Scientist: What surface does the binder cover? The target is a LysR family transcriptional regulator from Pseudomonadota, possibly a single domain, and the binder is a nanobody.

Target: MATDLDDLNDFVAVARARGFREAARTAGTSASRLSDTVRRLEAQLGVRLFNRTTRSVALTQAGQELLARLAP

Starting nanobody: QVQLQESGGGLVQAGGSLRLSCAASGSISSFNVMGWYRQAPGKEREFVATITSGGSTNYADSVKGRFTISRDNAKNTVYLQMNSLKPEDTAVYYCAVLDLGDARVIPGKKYWGQGTQVTVSS

Structure prediction before any mutation:
């Protein structure tokens, strides 16, 4: 299974907003849909992309590496 | 705003090669992902390959080692070199672009081409 562009788009939206609720609000979708997309990406890649341990959302090292691979 | 024009499709015998091109016209940021998808008759569209603006590539398992994606950032053009073609590769191939360059515009914008037919005869 290969990475879909919509899933990458959702990942970047969450990373930029630093939160699922804020990303959902600005993107016009639901936080649960974004969370499902991120979980699907994490399963495909075999790694966690975000930490949620402090009620905040931050990129893991793997999440930062994915974002860096997308950037110019 | 952004229009995508695919070219290079056609009819080829198994074992042959084709090179697809897709030129993006209009305003597109340097922070984008370009890619190819395909849809065979009676099947769902499937991922083929992507390339980031920095040159990182990803391929579907079914095409690894046979297909090569590349891009020319100056021309905003993405290419797909398809070698060792099989009848299973027969499909309409679609160019896609995800433009991520404006953080004030969330979500990023996705664009599709109209598709180009690739037919591989046995």
């Amino acid at each position: 299974m290969a990475t879909d562009l919509d899933d990458l788009n959702d990942f970047v939206a969450v990373a930029r907003a630093r939160g699922f609720r804020e990303a959902a609000r600005t993107a016009g979708t639901s936080a649960s849909r974004l969370s499902d997309t991120v979980r699907r990406l994490e399963a495909q890649l075999g790694v966690r992309l975000f930490n949620r341990t402090t009620r905040s959302v931050a990129l893991t090292q793997a999440g930062q590496e994915l974002l860096a691979r997308l950037a110019p | 705003q952004v229009q995508l024009q695919e070219s290079g499709g056609g009819l080829v015998q198994a074992g042959g090669s084709l090179r697809l091109s897709c030129a993006a016209s209009g305003s597109i940021s340097s922070f984008n992902v370009m890619g190819w998808y395909r849809q065979a008759p009676g099947k769902e569209r499937e991922f083929v390959a992507t390339i980031t603006s920095g040159g990182s590539t990803n391929y579907a398992d079914s095409v690894k080692g046979r297909f090569t994606i590349s891009r020319d950032n100056a021309k905003n053009t993405v290419y797909l070199q398809m070698n060792s073609l099989k009848p299973e590769d027969t499909a309409v191939y679609y160019c896609a672009v995800l433009d991520l360059g404006d953080a004030r515009v969330i979500p990023g914008k996705k664009y599709w081409g109209q598709g180009t037919q690739v037919t591989v005869s046995s």

Colleague: A mostly helical patch, plus both ends of the target chain. The binder's CDR3 loop lies along the target's Leu5 to Ala27, while CDR1 and CDR2 cover Arg69 to Pro72. Numbering is sequential, without an antibody scheme, and substitutions are always in the binder. Every structure and binding effect here is inferred by computation, not observed.

Scientist: Round 1 changes serine 30 to alanine, phenylalanine 31 to leucine and serine 53 to glycine. What happens?

Colleague: It scores level with the start, which remains the baseline. Leu31 keeps the target's Leu70 and Ala71 but loses Arg16 and Pro72, and Gly53 only grazes Pro72. New contacts, including a backbone hydrogen bond from binder Gly54 to target Ala71, may compensate.

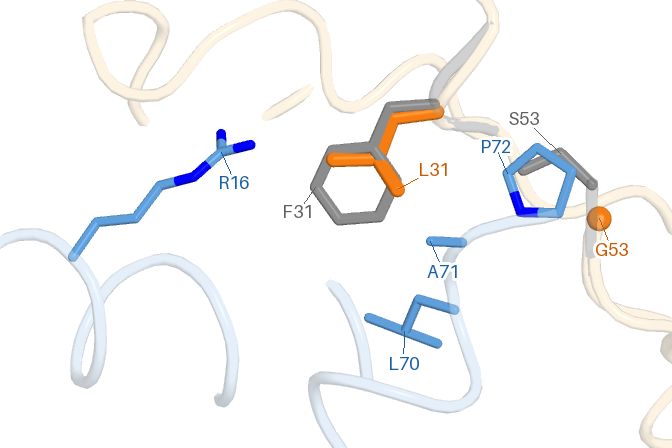
Phenylalanine 31 to leucine and serine 53 to glycine near Leu70 and Pro72, with old side chains gray, new ones orange and target residues blue. In every panel, a dashed line is a polar contact in that particular model; the description keeps to bonds found in a majority of the models.

Scientist: Next, threonine 52 to arginine, leucine 100 to proline and aspartate 102 to glutamate?

Colleague: That scores far below the baseline, with no reliable placement. Arg52 would bring positive charge near the target's Arg69, and proline could distort the backbone that hydrogen-bonds to target Arg16. Either might be responsible.

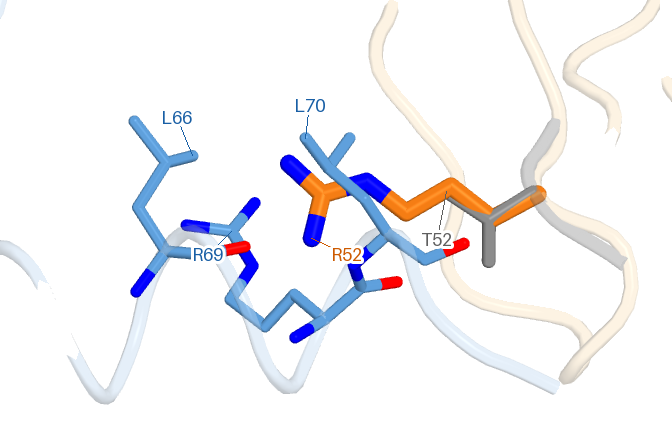
Threonine 52 to arginine, overlaid on the earlier pose, near target Arg69 and Leu70.

Scientist: And alanine 103 to valine, glycine 108 to serine and lysine 110 to glutamate?

Colleague: The predicted effect is strongly negative, and the binding position becomes uncertain. Lys110 forms a salt bridge with the target's Asp6, which glutamate would probably repel. Gly108, whose backbone bonds to target Asn9, may also lack room for a side chain.

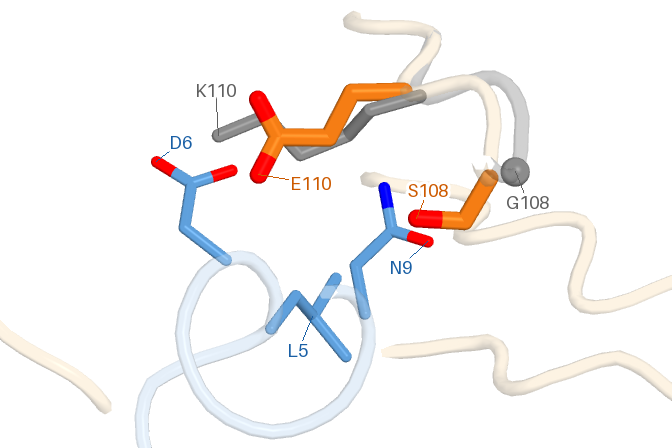
Lysine 110 to glutamate and glycine 108 to serine on the earlier pose, near target Asp6 and Asn9.

Scientist: What about phenylalanine 31 to tyrosine with glycine 108 to aspartate?

Colleague: Much less likely to bind, by the model, which cannot place it. Phe31 nestles among the target's Arg16, Leu70, Ala71 and Pro72, where an added hydroxyl may fit badly. But Gly108 changes too, so the cause is unclear.

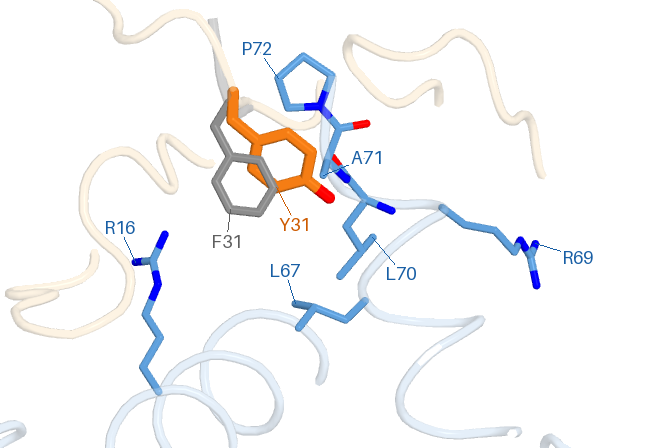
Phenylalanine 31 to tyrosine on the earlier pose, near target Arg16 and Leu70.

Scientist: Round 5 has valine 33 to isoleucine, proline 107 to serine and lysine 110 to arginine.

Colleague: It scores about the same, so the baseline stays. The pose is different, though: Ile33 meets the target's Leu45 and Val47 instead of Leu5, and Arg110 bonds to the backbone of target Gln44. The tie therefore says little about the original site.

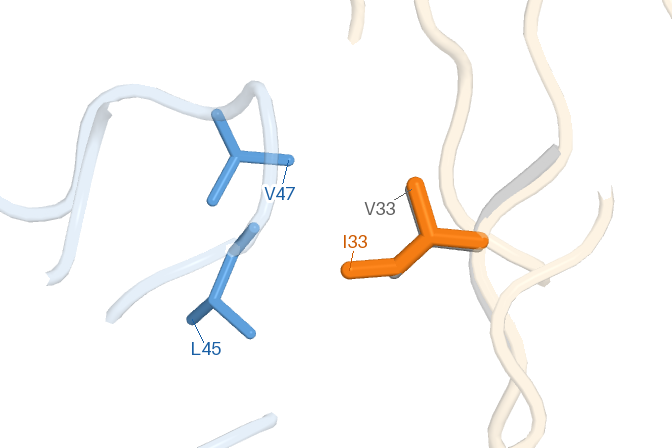
Valine 33 to isoleucine near target Leu45 and Val47, with the old binder laid onto the new pose.

Scientist: How about leucine 100 to glycine and isoleucine 106 to valine?

Colleague: A far poorer predicted binder, with no dependable pose. Leu100 rests against the target's Asn9 and Val12, and Ile106 against Ala13 and Thr26. Glycine removes a whole hydrophobic side chain and loosens the loop, plausibly the bigger loss.

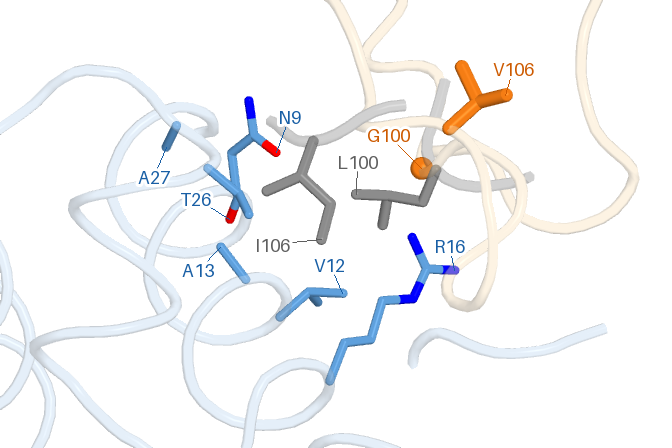
Leucine 100 to glycine and isoleucine 106 to valine on the earlier pose, near target Val12 and Thr26.

Scientist: Serine 30 to leucine with aspartate 102 to valine?

Colleague: Greatly inferior by the score, and its placement is unresolved. The original residues merely brush the target's Pro72 and Arg16, respectively, so the contacts don't explain this.

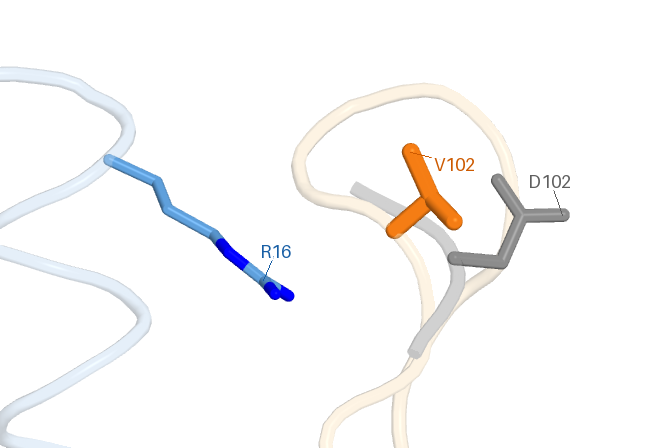
Aspartate 102 to valine on the earlier pose, near target Arg16.

Scientist: Round 8 pairs phenylalanine 31 to tyrosine with leucine 100 to methionine.

Colleague: It scores far below the baseline and finds no convincing position. Both original residues contact the target's Arg16, so shape may matter here as well as hydrophobicity, though neither substitution is tested alone.

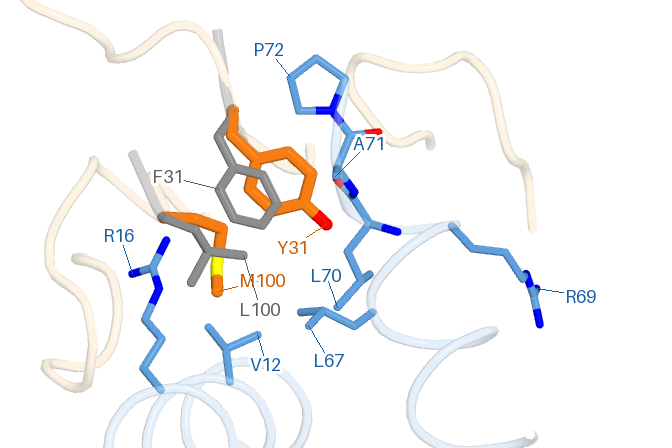
Phenylalanine 31 to tyrosine and leucine 100 to methionine on the earlier pose, near target Val12 and Arg16.

Scientist: And leucine 100 to glycine with alanine 103 to aspartate?

Colleague: The predicted effect is sharply negative, again without a trustworthy pose. Ala103 hardly reaches the target's Arg16, so suspicion falls on losing leucine's cover over target Val12, as in round 6.

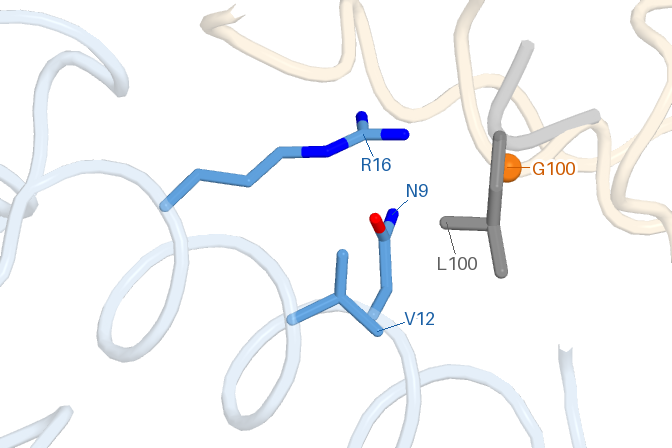
Leucine 100 to glycine on the earlier pose, near target Asn9, Val12 and Arg16.

Scientist: What of valine 33 to aspartate, serine 53 to asparagine and glycine 108 to aspartate?

Colleague: By the model, it is far less likely to bind, and no pose is credible. Asp33 would put a charge against the target's hydrophobic Leu5, while Asp108 might crowd target Asn9.

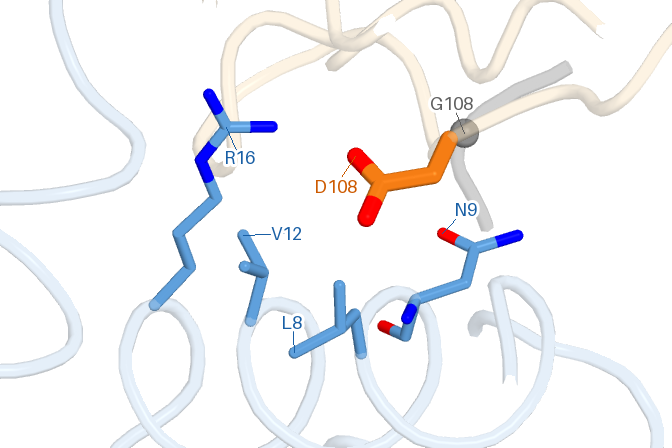
Glycine 108 to aspartate on the earlier pose, near target Asn9 and Val12.

Scientist: Then phenylalanine 31 to valine, valine 33 to tryptophan and leucine 100 to glutamate?

Colleague: A much poorer predicted binder, with no clear docking position. The substitutions shrink the side chain at the target's Leu70, add bulk at Leu5 and place charge beside Val12. Any could spoil the hydrophobic fit.

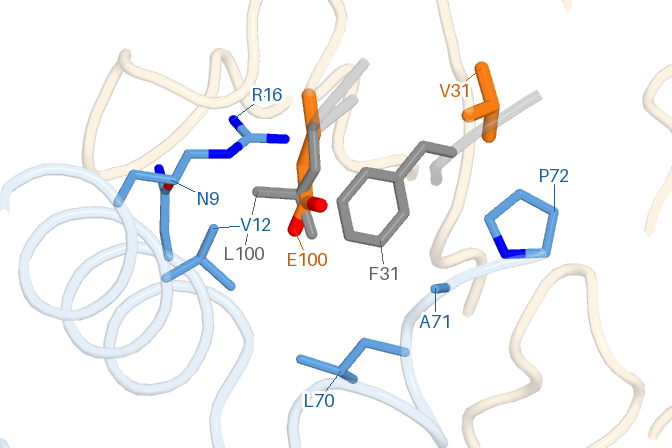
Leucine 100 to glutamate and phenylalanine 31 to valine on the earlier pose, near target Val12 and Leu70.

Scientist: Round 12 is threonine 52 to alanine.

Colleague: It scores above the baseline and replaces it. Thr52 touches the target's Arg69 and Leu70 and hydrogen-bonds to the Arg69 backbone; Ala52 keeps only Leu70. Since this substitution stands alone, that bond is evidently dispensable in the prediction. Perhaps a smaller side chain lets CDR2 sit more comfortably.

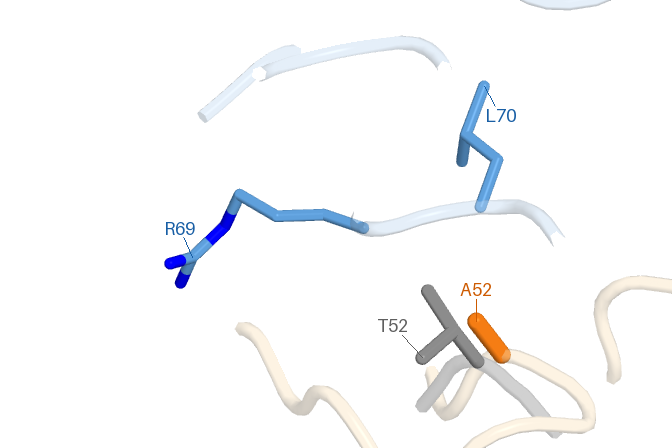
Threonine 52 to alanine beside target Arg69 and Leu70.

Scientist: With Ala52 in place, isoleucine 106 to valine and proline 107 to leucine?

Colleague: Superior by the score, so both carry forward. In the Ala52 design, Ile106 has no consistent target contact, whereas Val106 meets Thr26. Leu107 keeps the target's Ala27 and trades Thr26 for Asn9. Binder Val105 gains a backbone hydrogen bond to target Arg16, while Ala103 loses touch with it. The loop seems to seat better, though the credit can't be divided.

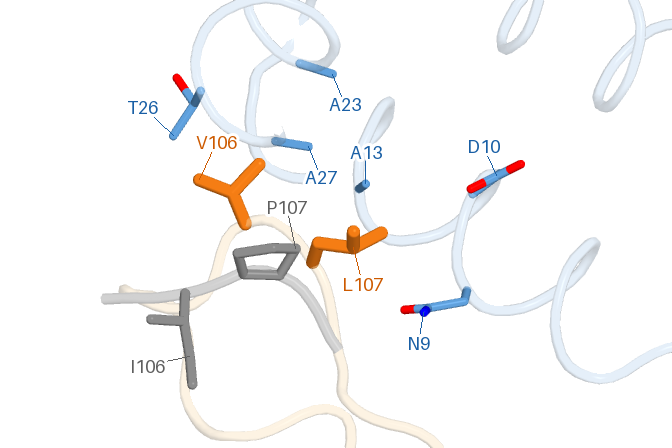
Proline 107 to leucine and isoleucine 106 to valine near target Asn9, Thr26 and Ala27.

Scientist: Now valine 33 to serine, threonine 57 to serine and glycine 101 to arginine?

Colleague: That falls far below the new baseline in score, with its placement in doubt. Serine offers the target's Leu5 less hydrophobic surface. Gly101 bonds through its backbone to target Arg16, where another arginine could bring crowding and repulsion.

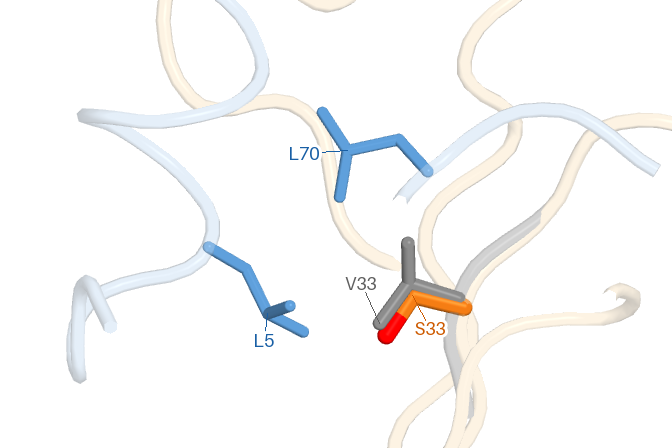
Valine 33 to serine on the earlier pose, near target Leu5 and Leu70.

Scientist: Phenylalanine 31 to histidine, serine 53 to alanine and lysine 110 to glutamate?

Colleague: The predicted effect is heavily negative, and no pose holds up. Histidine brings a more polar ring to the target's Leu70, and Glu110 would again forfeit the salt bridge to target Asp6.

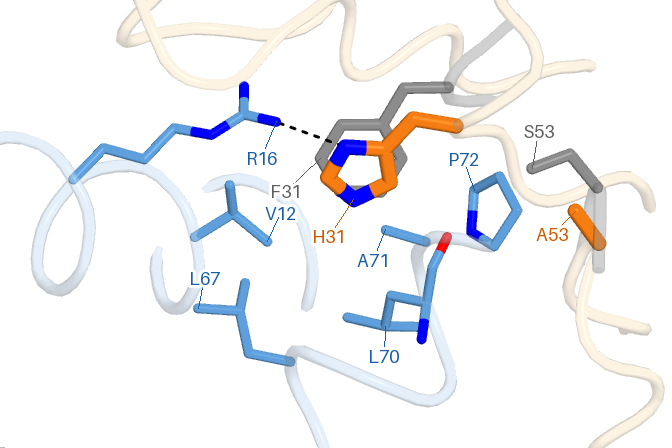
Phenylalanine 31 to histidine and serine 53 to alanine near target Leu70 and Pro72.

Scientist: Round 16 has serine 30 to asparagine, serine 53 to valine and aspartate 102 to glycine.

Colleague: This is a better predicted binder and becomes the baseline. Val53 sits against the target's Pro72, which Ser53 only skims in the preceding baseline, a sensible hydrophobic pairing. Asn30 remains peripheral, and Gly102 gives up a backbone bond to target Arg16. Elsewhere, binder Phe31 gains target Val12, and Val106 gains Ala13. No substitution can take sole credit.

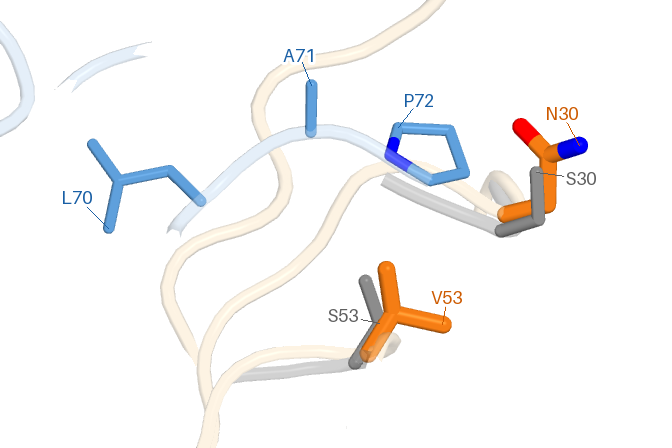
Serine 53 to valine and serine 30 to asparagine near target Pro72.

Scientist: What about valine 106 to isoleucine, leucine 107 to serine and lysine 110 to arginine?

Colleague: Far inferior by the score. Arg110 preserves the salt bridge to the target's Asp6, but Ser107 loses Asn9, and Ile106 swaps Ala23 for Ala17. Binder Phe31 also loses target Val12. The salt bridge apparently cannot make up for a poorer fit.

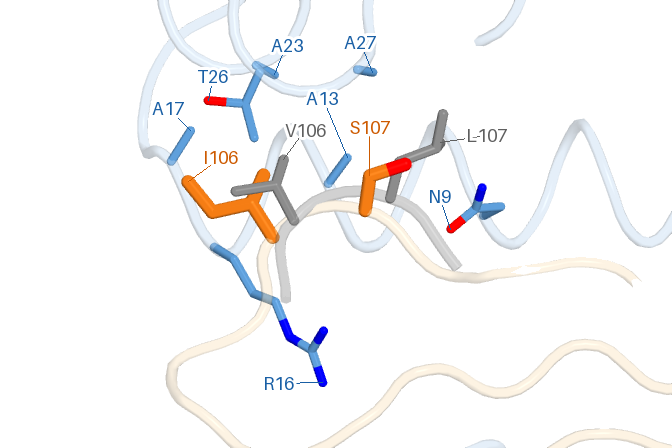
Valine 106 to isoleucine and leucine 107 to serine near target Asn9, Ala23 and Ala27.

Scientist: And alanine 52 to valine, asparagine 58 to tryptophan and leucine 98 to proline?

Colleague: Much less likely to bind, by the model. The pose shifts: Trp58 meets the target's Thr3 and Leu45, abandoning asparagine's hydrogen bonds to the Met1 and Ala2 backbone. Pro98 loses target Leu8 and Asn9, and Phe31 leaves Val12, Arg16 and Leu70. New contacts, such as Val52 with target Arg69, apparently don't compensate.

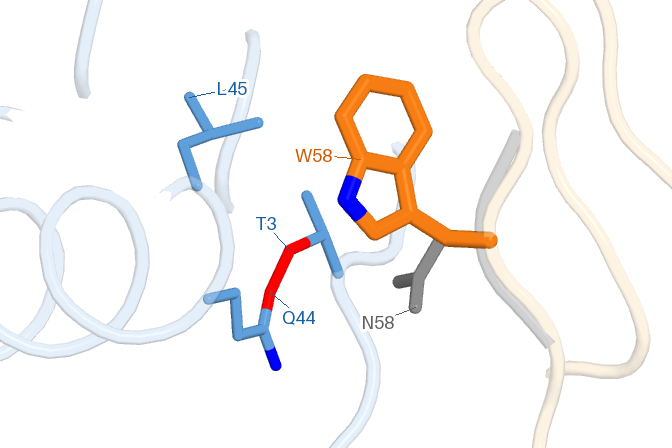
Asparagine 58 to tryptophan near target Thr3 and Leu45, with the old binder laid onto the new pose.

Scientist: Valine 33 to aspartate with serine 56 to asparagine?

Colleague: It scores far below the baseline and cannot be placed reliably. As in round 10, a charge beside the target's Leu5 is a likely culprit, although Ser56's contact with target Arg69 may also suffer.

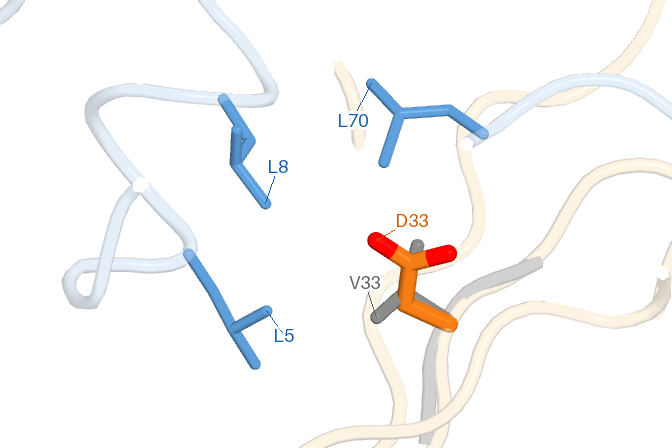
Valine 33 to aspartate on the earlier pose, near target Leu5 and Leu8.

Scientist: Which design comes out best?

Colleague: The one from round 16, carrying Asn30, Ala52, Val53, Gly102, Val106 and Leu107. It scores far above the start, with a confidently predicted interface.

Final nanobody: QVQLQESGGGLVQAGGSLRLSCAASGSISNFNVMGWYRQAPGKEREFVATIAVGGSTNYADSVKGRFTISRDNAKNTVYLQMNSLKPEDTAVYYCAVLDLGGARVVLGKKYWGQGTQVTVSS

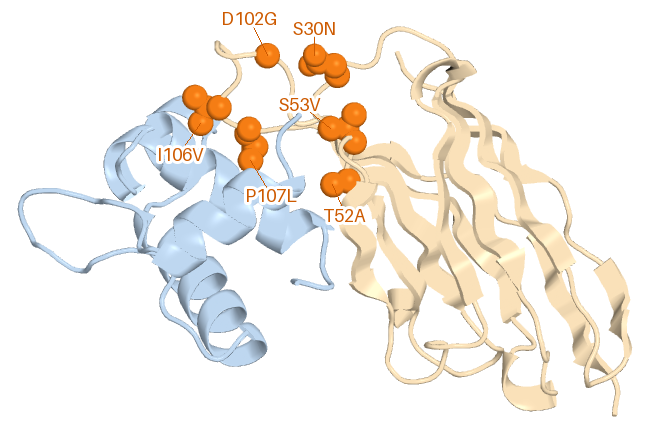
The final complex, target pale blue and binder pale orange, with side chains that differ from the start as orange spheres.

Scientist: So what does this target want from a binder?

Colleague: The predictions favor well-fitted hydrophobic side chains: Val33 and Leu98 on the target's Leu5, Phe31 and Leu100 around Val12 and Arg16, a small Ala52 on Leu70, Val53 on Pro72, and Val106 and Leu107 against Thr26 and Ala27. Polar anchors complete the interface: Lys110 pairs with target Asp6, Asn58 bonds to the target's N-terminal backbone, and the CDR3 backbone, including Gly101 and Gly108, bonds to Arg16 and Asn9.

They disfavor acidic residues at binder positions 33, 100, 108 and 110, replacing Leu100 or those glycines, proline at 98, and bulk at 52 or 58. These warnings come from combined substitutions, so each is an inference about a single position.